A nanobody on a bacterial acyl carrier protein, mutation by mutation

Our target was an acyl carrier protein from Streptomyces, possibly one domain of a longer chain. Proteins of this family carry growing acyl chains from enzyme to enzyme on a flexible arm attached to a conserved serine.

The target sequence was: MSNPTHEQLYDRLVAVLQYLHDAPAEQLTPDATYAGLGVDSLTMVEISLRLERELGVEVTDTELSQDLSLAETVRLIESKLSADGPLHQTTA

The site lay around that serine, Ser41. Its helical part offered a greasy strip, Leu42, Val45 and Leu49, alongside charged residues: Glu46, Glu52 and Arg53. Tyr19 and His88 sat on other helices. The loops added Asp40, Gly56, Val57, Glu58 and Asp61. So a binder here faced oily patches, several acids and one prominent arginine.

The binder was a nanobody, a single antibody domain that usually reaches its target through three loops, CDR1, CDR2 and CDR3. Residues are numbered straight along each chain, not by an antibody scheme.

The starting nanobody was: QVQLQESGGGLVQAGGSLRLSCAVSGITISLYDMYWYRQAPGKQRELVAIIRSGKPPLYADSAKGRFTISRDNTKNTVYLQMDNLKPEDTAVYYCNAYRRGEDYWGQGTQVTVSS

Predicted structure:
Amino acid sequence: MSNPTHEQLYDRLVAVLQYLHDAPAEQLTPDATYAGLGVDSLTMVEISLRLERELGVEVTDTELSQDLSLAETVRLIESKLSADGPLHQTTA
Amino acid sequence: QVQLQESGGGLVQAGGSLRLSCAVSGITISLYDMYWYRQAPGKQRELVAIIRSGKPPLYADSAKGRFTISRDNTKNTVYLQMDNLKPEDTAVYYCNAYRRGEDYWGQGTQVTVSS
Repeated sequence: MSNPTHEQLYDRLVAVLQYLHDAPAEQLTPDATYAGLGVDSLTMVEISLRLERELGVEVTDTELSQDLSLAETVRLIESKLSADGPLHQTTA
Repeated sequence: QVQLQESGGGLVQAGGSLRLSCAVSGITISLYDMYWYRQAPGKQRELVAIIRSGKPPLYADSAKGRFTISRDNTKNTVYLQMDNLKPEDTAVYYCNAYRRGEDYWGQGTQVTVSS
């Protein structure tokens, strides 16, 4: 299975946030930060857990800060998926 | 077989206390991240408290100062001490054990706080 696209990752992140934080969809924009959305530190840990469970990437408490935007989170996930690839190539 | 069995729930007056237990068999809890979740009727399940090896416990803002998560590795049991309970704490409380690739849940215990 190929890596998800940027848009697919963003859509998954938004879905996780809607489930965990219950924010209006119009507030969930790429520039929004977790602090700006009012996401508490425990919910940040749960977001990290969901990303690991669904995508197999480890995003630590240090890396997933409240100052991150949603777009920045997706770029962080993308960097993890590239590093976690079997050989940093998608084909063998 | 992995089993997580919650107990200690019940009916309590507002301002009262309860201690929940999560007795675990089939895994060694010191090797897992342990969680308490709760779900009130008509609401989404929410994370209440976390205990992880080598890290201080974390709590939801609604639980800070009132709830204490702990574990006893010799009894393979996780606890949630809930003090100064409020009607909004009424929910089914679930114990969860997580490690990458392994995600185990209990069946839950009902907590009802009357005003």

Everything that follows, structures and binding effects alike, was computed; nothing was measured at the bench. For the starting design, the model could not settle on a trustworthy placement against the target. Each mutant was compared with the template, meaning the best design so far.

We began in CDR1 with tyrosine 35 to leucine. Because the starting placement was unreliable, we could not say what Tyr35 had touched. Computed binding went up, and Leu35 became part of the template. The new side chain only grazed the target's Leu49. Leucine is smaller than tyrosine and lacks its hydroxyl, which may suit an oily neighbor, but so light a contact does not fully explain the gain.

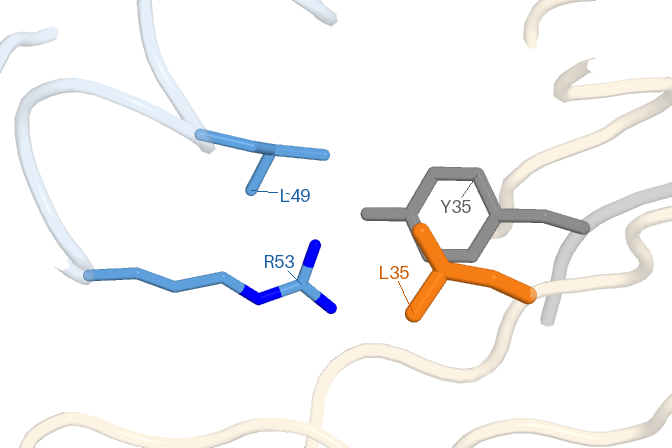
Close-up of tyrosine 35 to leucine, with the old side chain in gray, the new one in orange, and the target's Leu49 and Arg53 in blue. Dashes in these pictures mark polar contacts in a single prediction; the discussion ignores those that don't recur across predictions.

Also in CDR1, the next mutant carried threonine 28 to serine. Thr28 had no lasting contact with the target. Predicted affinity was essentially unchanged, and the template stayed as it was. Ser28 made no lasting contact either. The two side chains differ by one methyl group, so a small change away from the interface probably had little to act on.

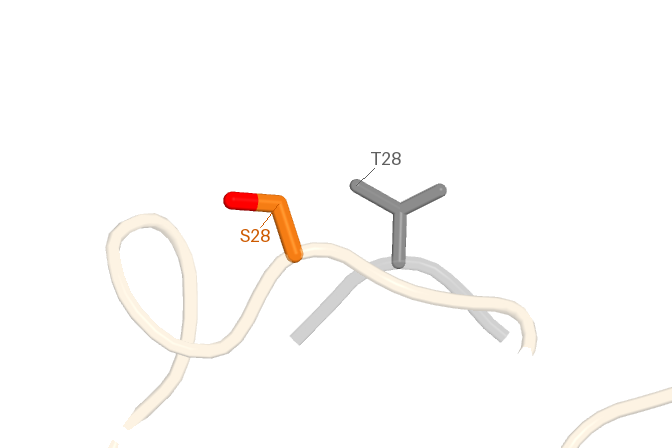
Close-up of threonine 28 to serine, with no target residue close enough to be drawn.

We then moved to CDR3, the loop that often does most of a nanobody's work, for glycine 101 to asparagine. Gly101 had no lasting contact with the target. By the model, the mutant was about as likely to bind as the template, which we kept. Asn101 found no steady partner. Elsewhere, the backbone of the binder's Arg45 gained a hydrogen bond to the target's Tyr19, yet the ranking hardly moved. The likely reason is that the new side chain itself added nothing at the interface.

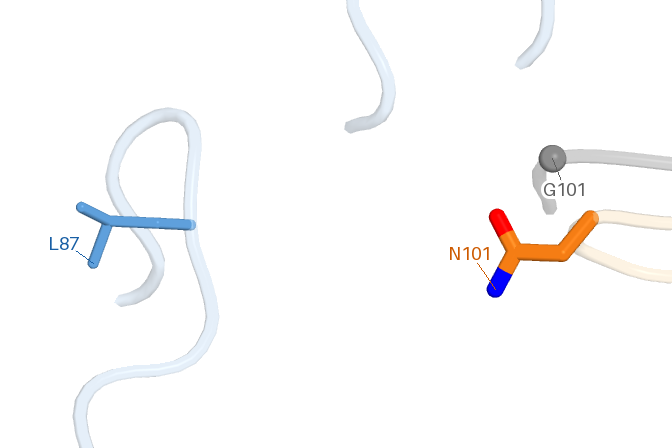
Close-up of glycine 101 to asparagine, with the target's Leu87 drawn.

One residue back in the same loop came arginine 100 to tyrosine. Arg100 had rested against the target's Gly56 and hydrogen-bonded to its backbone. The mutant ranked better in the computed comparison and became the template. Tyr100 kept a hydrogen bond to the Gly56 backbone and spread over Glu52, Gly56, Val57 and Glu58. The binder's Arg52 also came to lie against the target's Val45. A broad aromatic ring that can still hydrogen-bond probably suited this mixed surface better than arginine's flexible chain.

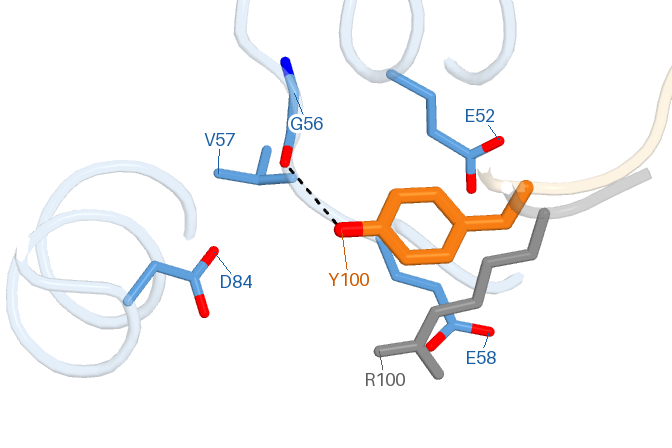
Close-up of arginine 100 to tyrosine, with the target's Glu52, Gly56, Val57, Glu58 and Asp84, the old binder laid onto the new pose.

Near the end of CDR3, the next mutation was aspartate 103 to alanine. Asp103 formed a salt bridge with the target's Arg53. Predicted affinity was far lower, so aspartate stayed. Ala103 had no lasting contact, and the binder's Tyr100 lost its hold on the target's Val57 and Glu58. Alanine has no charge to offer an arginine, which probably accounts for much of the drop.

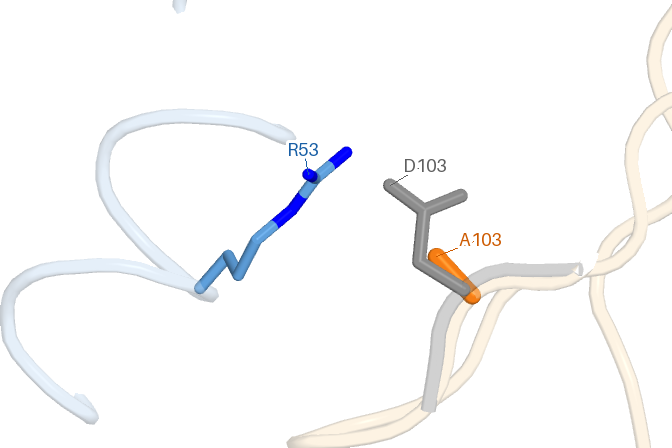
Close-up of aspartate 103 to alanine, with the target's Arg53, the old binder laid onto the new pose.

CDR2 came next, with isoleucine 50 to asparagine. Ile50 lightly brushed the target's Leu42, Val45 and Leu49. Computed binding went down sharply, and the template was retained. The model no longer found a dependable placement, so we had no new contacts to read. A plausible reason is that a polar amide was a poor match for three oily neighbors.

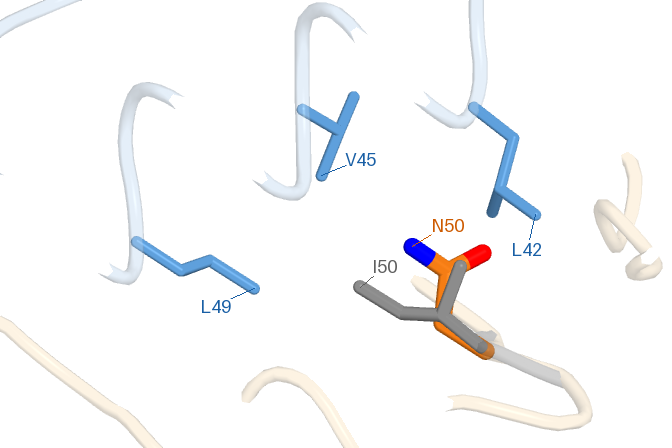
Close-up of isoleucine 50 to asparagine, with the target's Leu42, Val45 and Leu49, the variant laid onto the earlier design's pose.

Back in CDR3, we looked at tyrosine 98 to alanine. Tyr98 lay against the target's Leu49, Glu52 and Arg53, and hydrogen-bonded to Glu52. The mutant was much less likely to bind, by the model, and was not carried forward. Ala98 only skimmed Arg53, and the binder's Arg52 lost its contact with Val45. Alanine has neither the ring nor the hydroxyl, so the loss of both probably hurt.

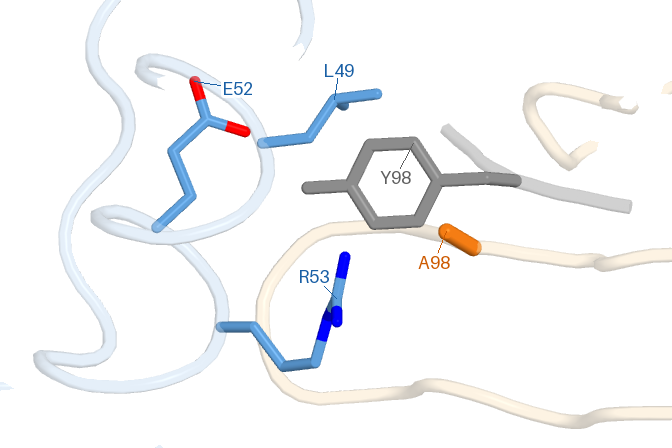
Close-up of tyrosine 98 to alanine, with the target's Leu49, Glu52 and Arg53 drawn.

Position 103 returned with aspartate 103 to tryptophan. As before, the template's Asp103 held the target's Arg53 through a salt bridge. This mutant ranked far worse in the computed comparison, and aspartate remained in the template. Trp103 did cover Leu49 and Arg53, but the salt bridge was gone. The binder's Arg52 and Tyr98 also lost contacts, with Val45 and Arg53 respectively. Added aromatic bulk apparently could not stand in for a negative charge.

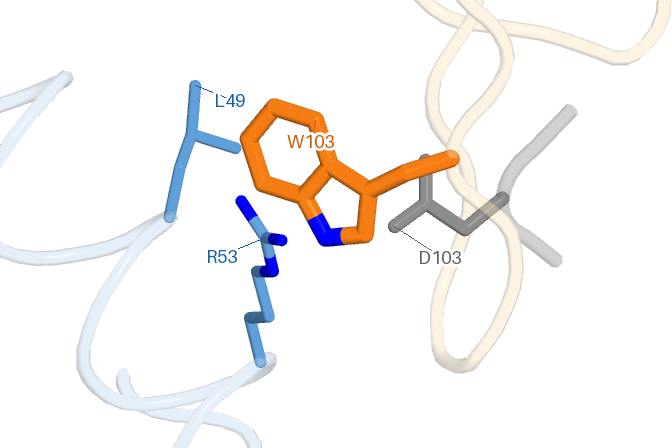
Close-up of aspartate 103 to tryptophan, with the target's Leu49 and Arg53 drawn.

A subtler change followed: tyrosine 98 to phenylalanine, which removes only the hydroxyl. Tyr98 had its ring against Leu49, Glu52 and Arg53 and its hydrogen bond to Glu52. Predicted affinity was lower, though not drastically so, and the template kept its tyrosine. Phe98 still lay against the same three residues, but without the hydrogen bond; the binder's Arg52 also came away from Val45. The missing hydroxyl is the likeliest cause.

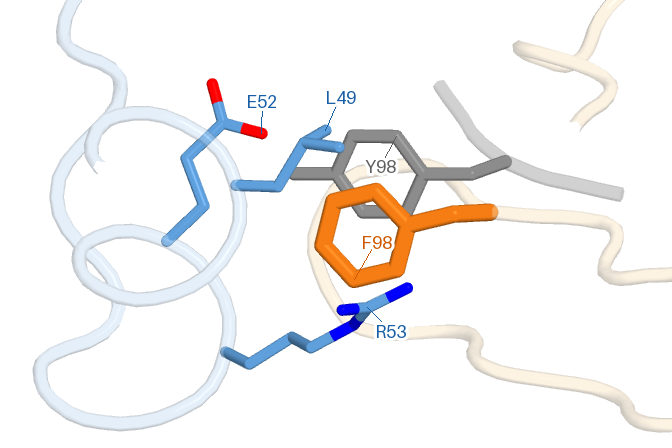
Close-up of tyrosine 98 to phenylalanine, with the target's Leu49, Glu52 and Arg53 drawn.

Next we tried tyrosine 100 to histidine. Tyr100 covered Glu52, Gly56, Val57 and Glu58 and hydrogen-bonded to the Gly56 backbone. Computed binding went down, and Tyr100 was kept. His100 made only slight contact with Glu52, Gly56 and Val57, and the hydrogen bond disappeared. Histidine's ring is smaller, which may explain the thinner coverage.

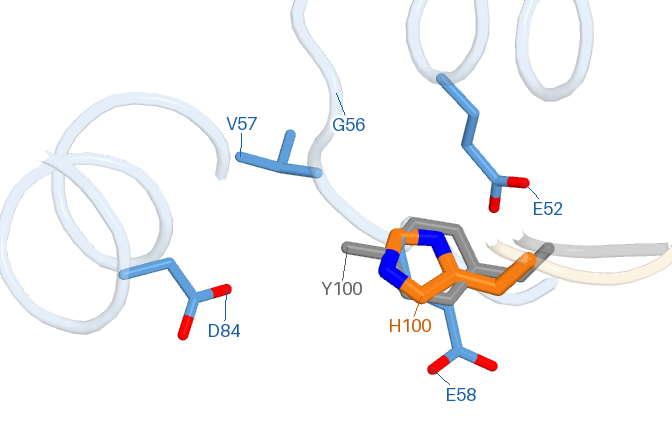
Close-up of tyrosine 100 to histidine, with the target's Glu52, Gly56, Val57, Glu58 and Asp84 drawn.

Position 98 came up again, now as tyrosine 98 to proline. At stake were the same contacts with Leu49, Glu52 and Arg53, including the hydrogen bond to Glu52. By the model, the mutant was far less likely to bind, and it was set aside. No reliable placement emerged. Proline lacks the aromatic ring and hydroxyl and also restricts the backbone, any of which could have contributed.

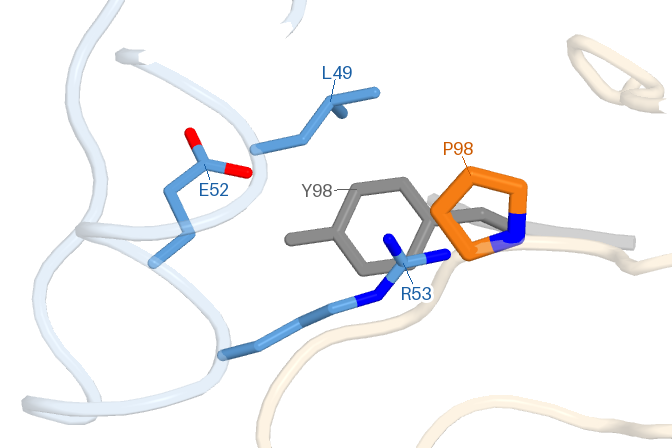
Close-up of tyrosine 98 to proline, with the target's Leu49, Glu52 and Arg53, the variant laid onto the earlier design's pose.

The same tyrosine was then changed to arginine: tyrosine 98 to arginine, again set against those three target residues. The mutant ranked worse by computation, and the template did not change. Arg98 rested on Leu49 and hydrogen-bonded to its backbone, but it also brought a positive charge close to the target's Arg53. Repulsion between like charges probably offset what the new contacts offered.

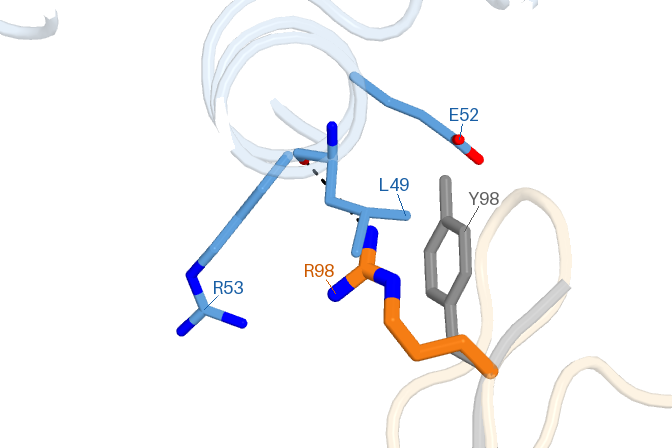
Close-up of tyrosine 98 to arginine, with the target's Leu49, Glu52 and Arg53 drawn.

In CDR2, we returned to position 50 with isoleucine 50 to valine. Ile50 lightly touched Leu42, Val45 and Leu49. Predicted affinity was higher, and Val50 entered the template. The shorter side chain still brushed Leu42 and Val45, though not Leu49. Meanwhile the binder's Tyr37 gained a hydrogen bond to the target's Glu46. Perhaps the slightly smaller residue let the surroundings settle better, while remaining oily.

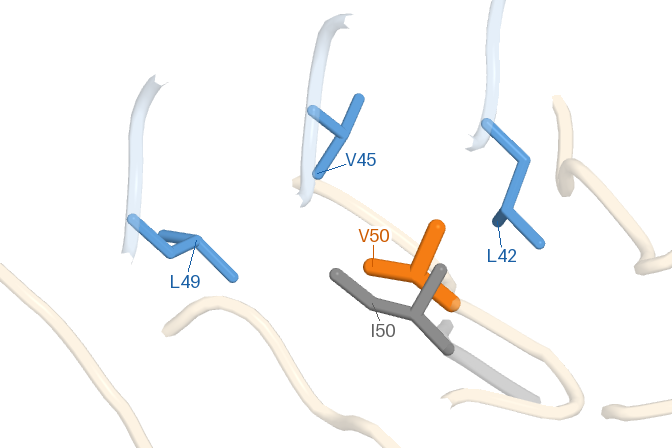
Close-up of isoleucine 50 to valine, with the target's Leu42, Val45 and Leu49 drawn.

With that template, we examined tyrosine 100 to glutamine. Tyr100 still had its broad contact with Glu52, Gly56, Val57 and Glu58, plus the hydrogen bond to the Gly56 backbone. Computed binding went down by a wide margin, so tyrosine remained. Gln100 lay against the target's Gln89 instead, and the former contacts were lost. Glutamine is polar but has no aromatic surface, a likely part of the problem.

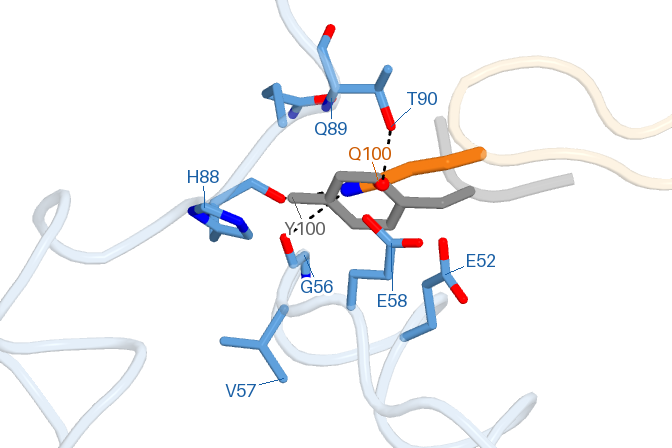
Close-up of tyrosine 100 to glutamine, with the target's Glu52, Gly56, Val57, Glu58, His88, Gln89 and Thr90 drawn.

Given the acids nearby, what would a positive charge do? The mutant was tyrosine 100 to lysine, replacing that same broad contact and hydrogen bond. Predicted affinity was much lower, and the template held. Lys100 rested against Glu58 alone. The binder's Val50 now lay more firmly against Leu42, but Tyr37 lost its hydrogen bond to Glu46 and Leu58 its contact with Leu42. Attraction to an acid probably did not make up for the lost aromatic coverage.

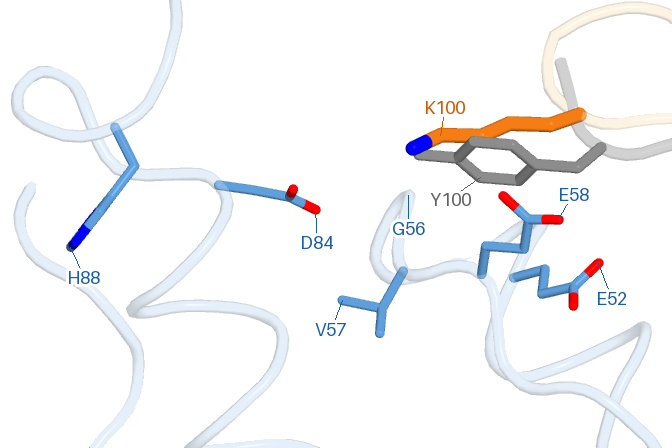
Close-up of tyrosine 100 to lysine, with the target's Glu52, Gly56, Val57, Glu58, Asp84 and His88 drawn.

The next mutant carried two mutations together: tyrosine 32 to phenylalanine in CDR1 and asparagine 96 to tyrosine in CDR3. Tyr32 had no lasting target contact, whereas Asn96 hydrogen-bonded to the target's Arg53. The pair ranked better, by the model, and both mutations entered the template. Phe32 still had no steady contact, and Tyr96 just grazed Leu49 and Arg53. The binder's Val50 lay more firmly against Leu42, yet Tyr37 lost a hydrogen bond to Arg53 and Tyr98 lost its contact with the face of Glu52. These mixed changes do not clearly explain the gain, and we cannot divide the credit between the two mutations.

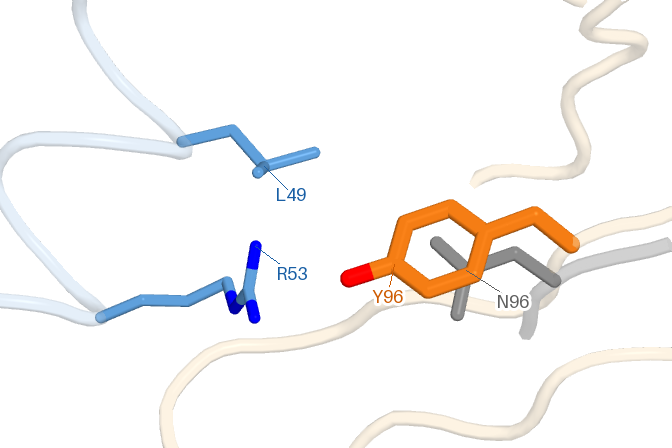
Close-up of asparagine 96 to tyrosine, with the target's Leu49 and Arg53 drawn.

That double mutant was the best design overall. It combined Phe32, Leu35, Val50, Tyr96 and Tyr100, ranked far better than the start in computed binding, and had a confidently predicted interface.

The final nanobody was: QVQLQESGGGLVQAGGSLRLSCAVSGITISLFDMLWYRQAPGKQRELVAVIRSGKPPLYADSAKGRFTISRDNTKNTVYLQMDNLKPEDTAVYYCYAYRYGEDYWGQGTQVTVSS

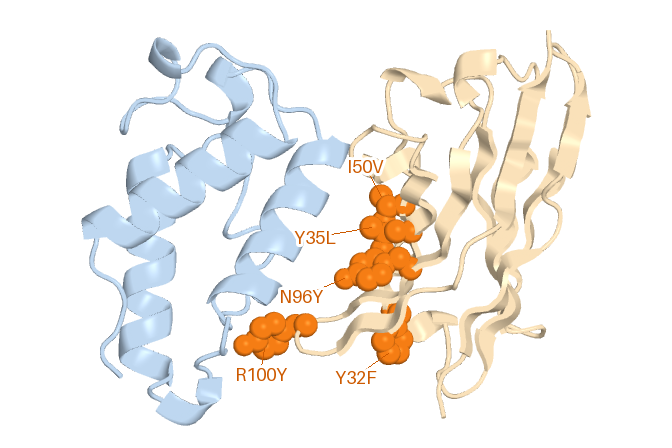
The whole final complex, with the target in pale blue, the binder in pale orange, and the side chains that differ from the start as orange spheres.

So what did this target want, as far as the predictions can tell us? In CDR3, they favored a negative charge at 103 to pair with the target's Arg53; neither small alanine nor bulky tryptophan replaced it. At 98 they favored tyrosine, with both its ring and its hydroxyl, over phenylalanine, arginine, alanine and proline. At 100 they again favored tyrosine, lying across Glu52 to Glu58 and hydrogen-bonding to the Gly56 backbone. Arginine and histidine ranked lower there, and glutamine and lysine lost heavily.

In CDR2, position 50 called for a compact, oily side chain facing Leu42: valine over isoleucine, with polar asparagine to be avoided. Leucine was preferred to tyrosine at 35, though for reasons the contacts leave open. Phe32 with Tyr96 is best treated as a pair until each is tested alone.

Other contacts in the final model were never tested by mutation. The binder's Arg52 and Lys55 formed salt bridges with the target's Asp61, while Leu47 and Leu58 covered the oily surface around Leu42. They look worth keeping. One possible weak spot remained: the binder's own Asp61 sat near the target's Asp40, two negative charges close together. On this surface, then, the predictions favor matching each charge with its opposite, keeping the two CDR3 tyrosines, and keeping polar groups away from the oily strip.